# An antibody Fv against a Sel1 repeat family protein from Plectus sambesii

Target sequence: MYGMGKGVPQSDEEAVKWSRKAAEQGYAEAQFIMGMMYQEGKGVPQSDEEAVKWYKKAAGQGLAEAQANLGVMYQNGQGVPRSDEEAVKWYKKAAGQGLAEAQAYLALINMEKPGDQ

Starting Fv, with each chain numbered sequentially: VH: QVHLVQSGSELKKPGASVKVSCKASGYSITNMLFKWVRQAPGQGLEWMGWIYLKYSLLAYAQGFTGRFVFSLDTSVDTAFLEISSLKTEDTGIYYCATSYRVSDSSSGSSSKSVEVWGRGTLVTVSS VL: QSVLTQPPSASGTPGQSVNISCSGSSSIIRSLYIYWYQQLPGTAPKLLIYRDGERPSGVPDRFSGSKSDTSASLAISGLRSEDEADYYCATIEYRKLRELFGGGTKLTVL

The two are predicted to dock like this:
Amino acid sequence: MYGMGKGVPQSDEEAVKWSRKAAEQGYAEAQFIMGMMYQEGKGVPQSDEEAVKWYKKAAGQGLAEAQANLGVMYQNGQGVPRSDEEAVKWYKKAAGQGLAEAQAYLALINMEKPGDQ
Amino acid sequence: QVHLVQSGSELKKPGASVKVSCKASGYSITNMLFKWVRQAPGQGLEWMGWIYLKYSLLAYAQGFTGRFVFSLDTSVDTAFLEISSLKTEDTGIYYCATSYRVSDSSSGSSSKSVEVWGRGTLVTVSS
Amino acid sequence: QSVLTQPPSASGTPGQSVNISCSGSSSIIRSLYIYWYQQLPGTAPKLLIYRDGERPSGVPDRFSGSKSDTSASLAISGLRSEDEADYYCATIEYRKLRELFGGGTKLTVL
């Protein structure tokens, strides 16, 4: 029943099993999916700390979406100590790859005072 | 401390245009995030969009993507909202606001948020 | 209707405490910063709480913010007649490049 079913996974737990295997082999997209599954508690017990571990792996491989999500985790202090400085660092990496949401995140975190340079 | 001065009330007929100004005297608006917010009579706050020159951010809320245009004039440090083809449902108060962060050594935090709003511009559209 | 849901009204007497709720999905409330605005009659909104529970300079500590997975709360202790205002929760939905306001809560101080 589980595993190789064509089309749709039978459950969140089955989706996690397949994604974990690919993530452990170093596939950045699968590492990002594992991060999201832990963040939402889909197929695994919810854990911001585990989500951050997986996002760091995908972000370290240059996946822009993972870099943006890791930035949000730092901005909110989810699974890591809150740090707007770390959030900006990761948003800059994702925005540098053309991820529009990361450019907006940089604008909206707004670390500058008018006229300060 | 940023201060935003908005233009005065406007009375218009349907089909006309209006341009609301929001002046930030003494500060470069290049490094300022502006937002525009509408409040219809007796209603809540409605986000219209953002403009932020430094980051090339120009975003309009759904429902504000046609007749509403944000612009900046850095020579007079003023943000503008232009509304064309005015309709009676455009009646309301239009606010500009900006936000930024400052260091606050007294709090022990790395920074604090500051948000400044203009007083609003009443636009009345009636036949 | 609104992505952020607030009760339309609340009330209290001077010296009491009141809580104003702001409900939404966990993907919004847990994952995004919640902001609170005060709008006194006939005036522009004022930022009251940012980043779930931080206060701008000049906002007294009798205003506080907190949240759980699906609800944020603005607590006002030691109510005063000047607290009679409309209160809005708000958030920024980064993935959709939009800001959201709750429908607002009219606080009456009796």

Every structure and ranking here comes from computer prediction, with nothing measured at the bench.

## The CDR-H2 loop

What happens when one aromatic replaces another, as in heavy-chain Tyr55Trp? The variant ranks far lower than the starting design. Tyr55 rests against target Leu106 and Ala107, but with tryptophan the complex has no reliable predicted arrangement. The larger ring may not fit, though there are no new contacts to judge by. The starting design remains the parent, the best design so far.

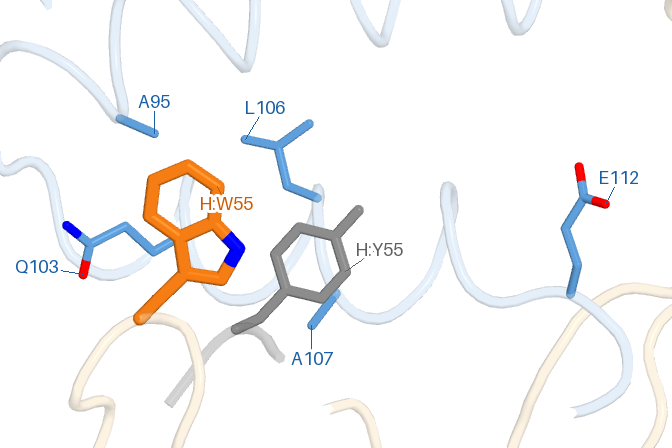
Heavy-chain Tyr55Trp near target Leu106 and Ala107, with the old side chain gray, the new one orange and target residues blue. These views use one predicted model apiece and draw its polar contacts as dashes; the description keeps to bonds found in a majority of the models.

## CDR-L1 and CDR-L3

How does light-chain Ser31Tyr + Tyr94Met fare? It ranks higher and becomes the parent. Ser31 had a backbone hydrogen bond to target Asn76; Tyr31 instead hydrogen-bonds to Asp48, lies against Gln78 and makes a backbone bond to Arg82. Flexible Met94 keeps the old contacts with target Tyr105 and Leu108 and adds Gln75. The wider coverage may outweigh light-chain Arg30's lost salt bridge to target Asp48, but neither swap can be credited alone.

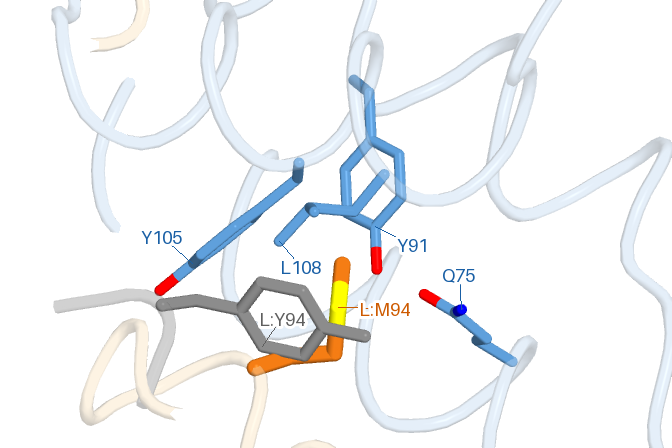
Light-chain Tyr94Met with target Gln75, Tyr105 and Leu108.

What about trading a charge for a ring with light-chain Arg95Phe? This ranks higher, and the swap is kept. Arg95 hydrogen-bonded to target Gln39 and touched Val72, whereas Phe95 spreads over Gln39, Asn69, Val72 and Met73. A broad, nonpolar face probably suits the valine and methionine better than a charged tip does. Light-chain Met94 now reaches target Val72 too.

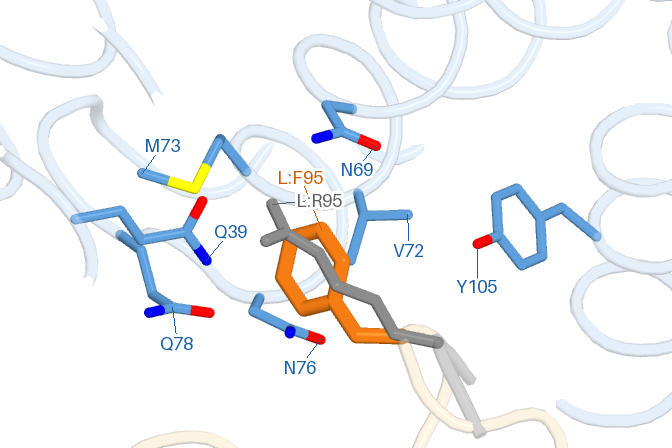
Light-chain Arg95Phe with target Gln39, Asn69, Val72 and Met73.

## Around target Ala104 to Pro114

Does resizing two hydrophobic residues, heavy-chain Leu33Phe + Leu57Val, change anything? The pair ranks lower and is dropped. Phe33 adds target Leu108 to the leucine's contact with Met111, and Val57 still meets Ala104. However, heavy-chain Arg101 comes away from target Met111. The ring might be crowding that spot, though the shorter valine could also be responsible.

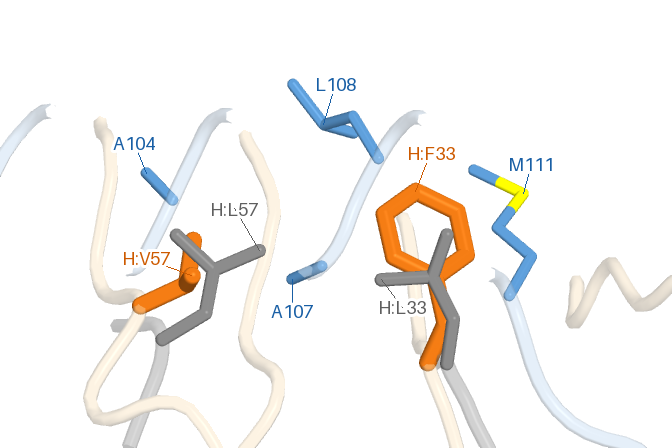
Heavy-chain Leu33Phe + Leu57Val with target Ala104, Leu108 and Met111.

Where does heavy-chain Arg101Ile + light-chain Tyr31Asn land? It ranks far below the parent. Arg101 hydrogen-bonded to the target backbone at Asn110, Lys113 and Pro114, where a helix gives way to a loop. Isoleucine's side chain cannot do that, although Ile101 touches Met111 and Glu112 and bonds backbone to backbone with the latter. Asn31 keeps target Gln78 but loses Asp48, Asn76 and Gly77. Either retreat could explain the fall.

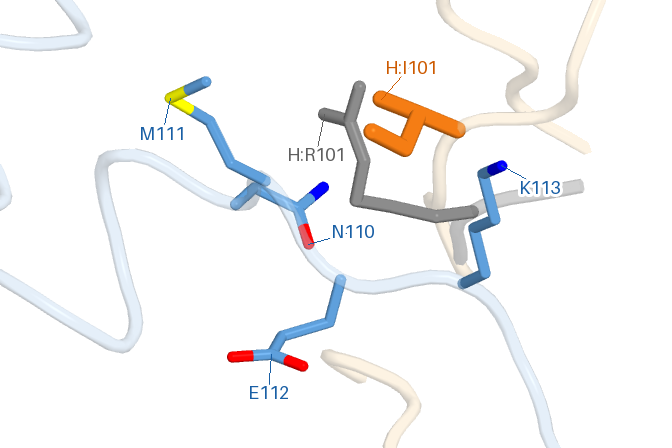
Heavy-chain Arg101Ile with target Asn110 to Lys113, the old binder laid onto the new pose.

What follows from heavy-chain Ser99Met + light-chain Arg51Asp, which reverses a charge? The ranking is about level, so the parent stays. Met99 sits against target Met111, as the serine did. Arg51 bonded to the backbone of target Glu112 and lay against Pro114, while Asp51 makes no lasting contact. Either those contacts matter little or the methionine makes up for them.

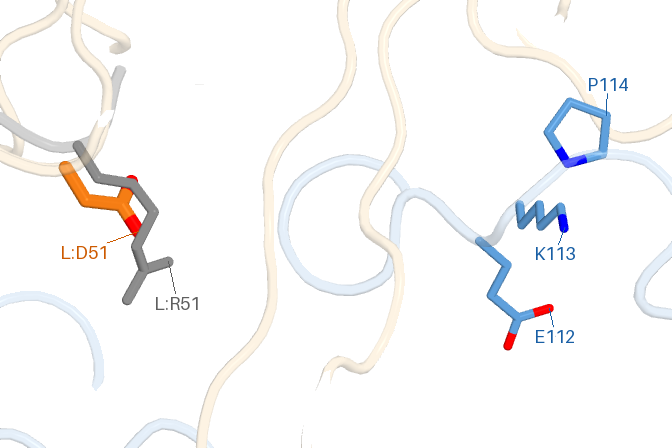
Light-chain Arg51Asp with target Glu112, Lys113 and Pro114.

And heavy-chain Ser99Tyr + light-chain Arg51Ile, at the same positions? This variant ranks lower and is set aside. Tyr99 still meets target Met111, and Ile51 lies along Glu112, Lys113 and Pro114 without the arginine's hydrogen bond. Since the previous variant lost that bond at no net cost, it is an incomplete explanation. Bulky Tyr99 may instead displace heavy-chain Arg101, which loses its contact with target Met111.

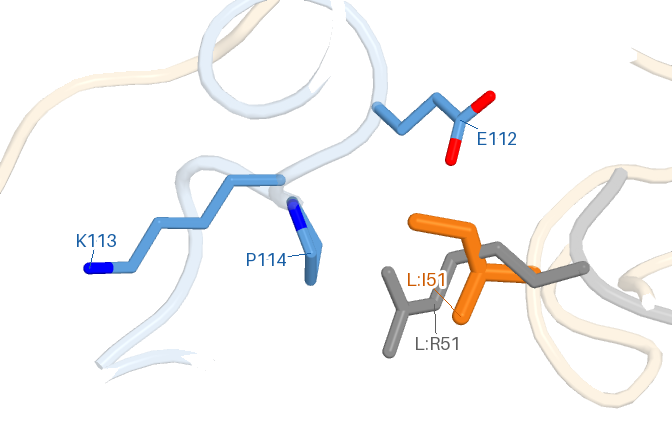
Light-chain Arg51Ile with target Glu112, Lys113 and Pro114.

## Facing target Val72 and Asn76

What do two smaller residues, light-chain Leu32Gly + Phe95Leu, bring? They rank lower, leaving the parent in place. Position 32 is marginal either way, with leucine grazing target Asn76 and glycine grazing Arg82. The clearer change is at Leu95, which holds on to target Val72 but gives up Gln39, Asn69 and Met73.

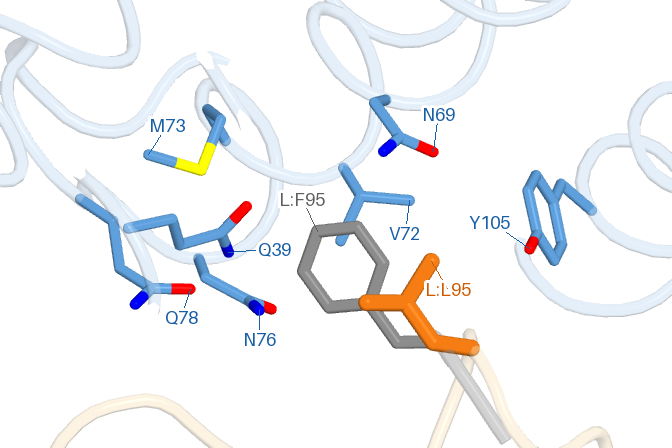
Light-chain Phe95Leu, from the variant with Leu32Gly, beside target Gln39, Asn69, Val72 and Met73.

How does light-chain Phe95Leu do by itself? It ranks far lower than the parent. Again the leucine reaches only target Val72, which suggests that this site needs the ring's breadth as well as its hydrophobicity. The contacts do not show why the drop was milder with Gly32 present.

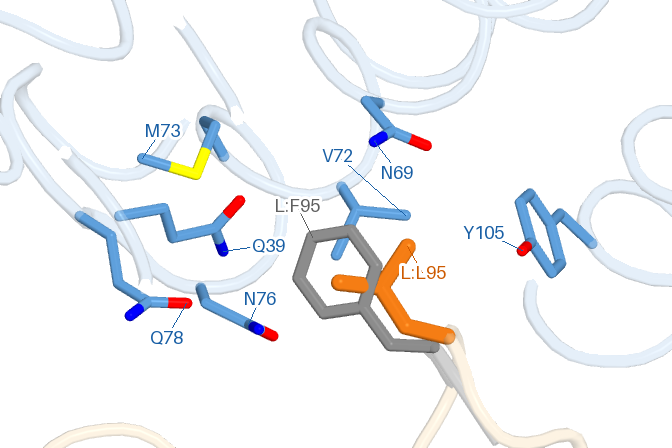
Light-chain Phe95Leu alone, beside target Gln39, Asn69, Val72 and Met73.

Is the answer different for heavy-chain Ser107Trp + light-chain Phe95Leu? This too ranks far lower. Neither serine nor tryptophan at this CDR-H3 position settles against the target, and Leu95 is once more confined to target Val72. The leucine swap alone is enough for a fall of this size, so we learn little about the tryptophan.

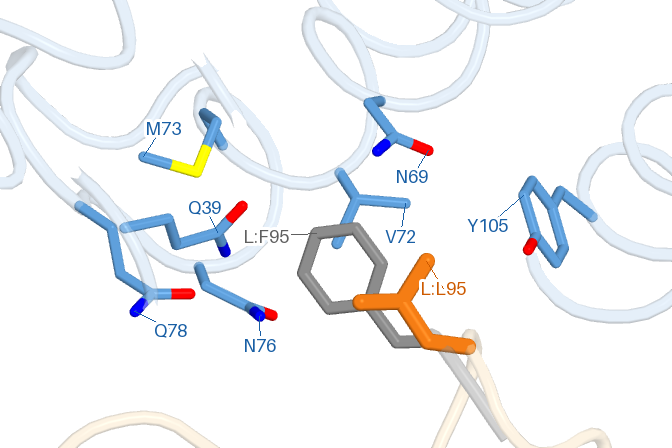
Light-chain Phe95Leu, from the variant with heavy-chain Ser107Trp, beside target Gln39, Asn69, Val72 and Met73.

What does light-chain Tyr31Val do? It ranks far lower, and the tyrosine stays. Valine still touches target Asn76 and Gln78 but loses Gly77 and the hydrogen bond to Asp48. Light-chain Phe95 also slips off target Met73. As with asparagine earlier, a short side chain seems unable to cover this turn of the target.

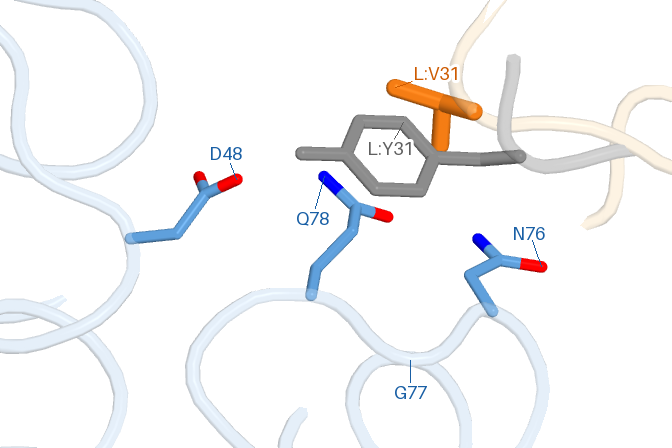
Light-chain Tyr31Val with target Asp48, Asn76, Gly77 and Gln78.

## CDR-H2, CDR-L1 and CDR-H3

What if a side chain is removed altogether, as in heavy-chain Tyr52Gly? The design ranks far lower, so the parent stands. Tyr52 covered target Ala107 and Met111, and glycine makes no stable contact. Even light-chain Phe95 loses target Gln39 and Met73, suggesting that the tyrosine helps seat the whole Fv.

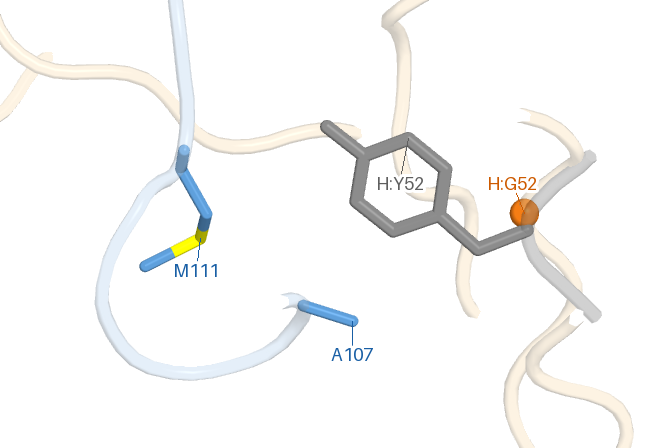
Heavy-chain Tyr52Gly with target Ala107 and Met111.

How does heavy-chain Ser56Pro + light-chain Tyr33Arg compare? It ranks higher and takes over as parent. Pro56 just brushes target Gln103 and Ala104, where serine had no regular contact. Arg33 stays against target Arg82, despite their like charges, and exchanges the tyrosine's hydrogen bond there for a salt bridge to Asp84. Heavy-chain Ser111 gains a backbone bond to target Gly115, and heavy-chain Ser113 meets target Met111, while light-chain Tyr31 loses its bond to Asp48. The salt bridge may help, as may proline's stiffening of its loop, but the two are not tested apart.

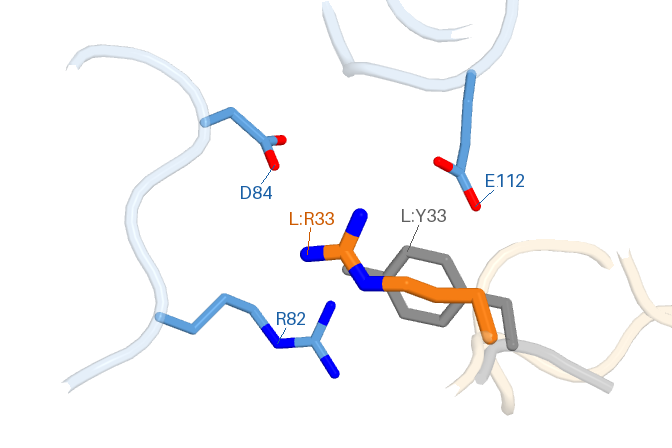
Light-chain Tyr33Arg with target Arg82, Asp84 and Glu112.

What is the effect of heavy-chain Gly108Phe in CDR-H3? The variant ranks lower and is not kept. Neither residue makes a persistent target contact, yet heavy-chain Ser111 loses its backbone bond to target Gly115. Glycine may allow a loop shape that phenylalanine resists.

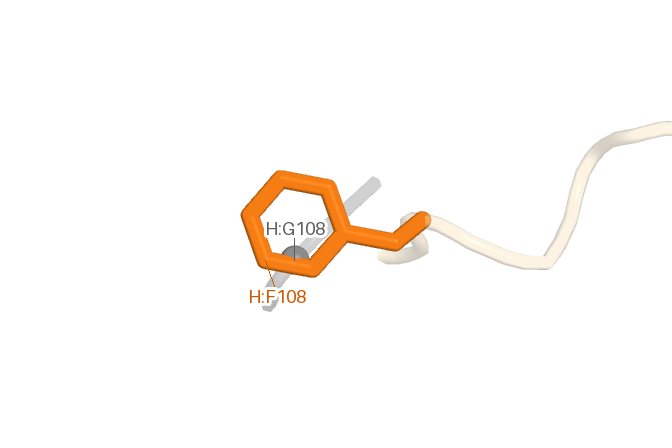
Heavy-chain Gly108Phe, the old binder laid onto the new pose, with no target residue close enough to draw.

And heavy-chain Tyr100Leu, in the same loop? It ranks below the parent. Both side chains only skim target Met111, but with leucine, heavy-chain Ser111 lets go of target Gly115 and heavy-chain Ser113 leaves Met111. The tyrosine probably acts indirectly, by supporting the loop.

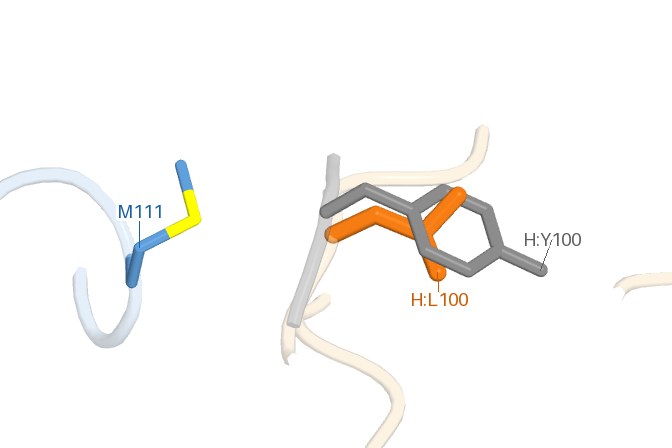
Heavy-chain Tyr100Leu with target Met111.

## What the target asks of a binder

The best design carries heavy-chain Ser56Pro and light-chain Ser31Tyr + Tyr33Arg + Tyr94Met + Arg95Phe. It ranks far higher than the start, and its interface is predicted with confidence.

Its sequence: VH: QVHLVQSGSELKKPGASVKVSCKASGYSITNMLFKWVRQAPGQGLEWMGWIYLKYPLLAYAQGFTGRFVFSLDTSVDTAFLEISSLKTEDTGIYYCATSYRVSDSSSGSSSKSVEVWGRGTLVTVSS VL: QSVLTQPPSASGTPGQSVNISCSGSSSIIRYLRIYWYQQLPGTAPKLLIYRDGERPSGVPDRFSGSKSDTSASLAISGLRSEDEADYYCATIEMFKLRELFGGGTKLTVL

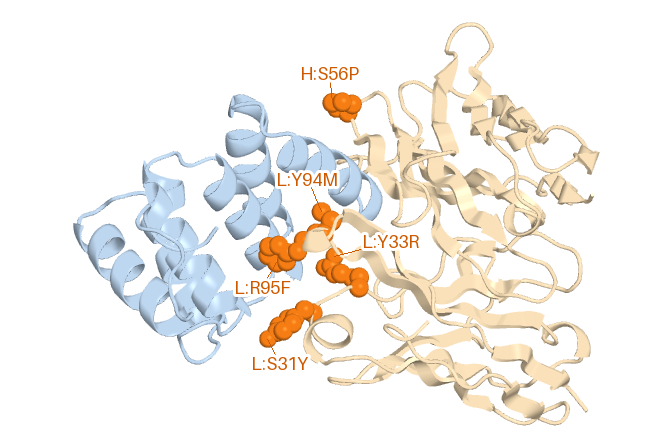
The whole final complex, with the target pale blue, the binder pale orange and side chains that differ from the start as orange spheres.

The predictions favor broad aromatic side chains at several points: light-chain Phe95 over target Val72 and Met73, light-chain Tyr31 along Asn76 to Gln78, and heavy-chain Tyr52 and Tyr55 around Ala107. With less certainty, because they were changed only in pairs, they favor flexible, nonpolar light-chain Met94 against target Tyr105 and Leu108, positive light-chain Arg33 near Asp84, rigid heavy-chain Pro56, and heavy-chain Arg101 donating hydrogen bonds to the target backbone.

They argue against shrinking light-chain positions 31 and 95 or heavy-chain position 52, and against enlarging heavy-chain Tyr55 to tryptophan. They also favor leaving heavy-chain Tyr100 and Gly108 alone, since both appear to help CDR-H3 reach the target's C-terminal tail while making little or no contact themselves.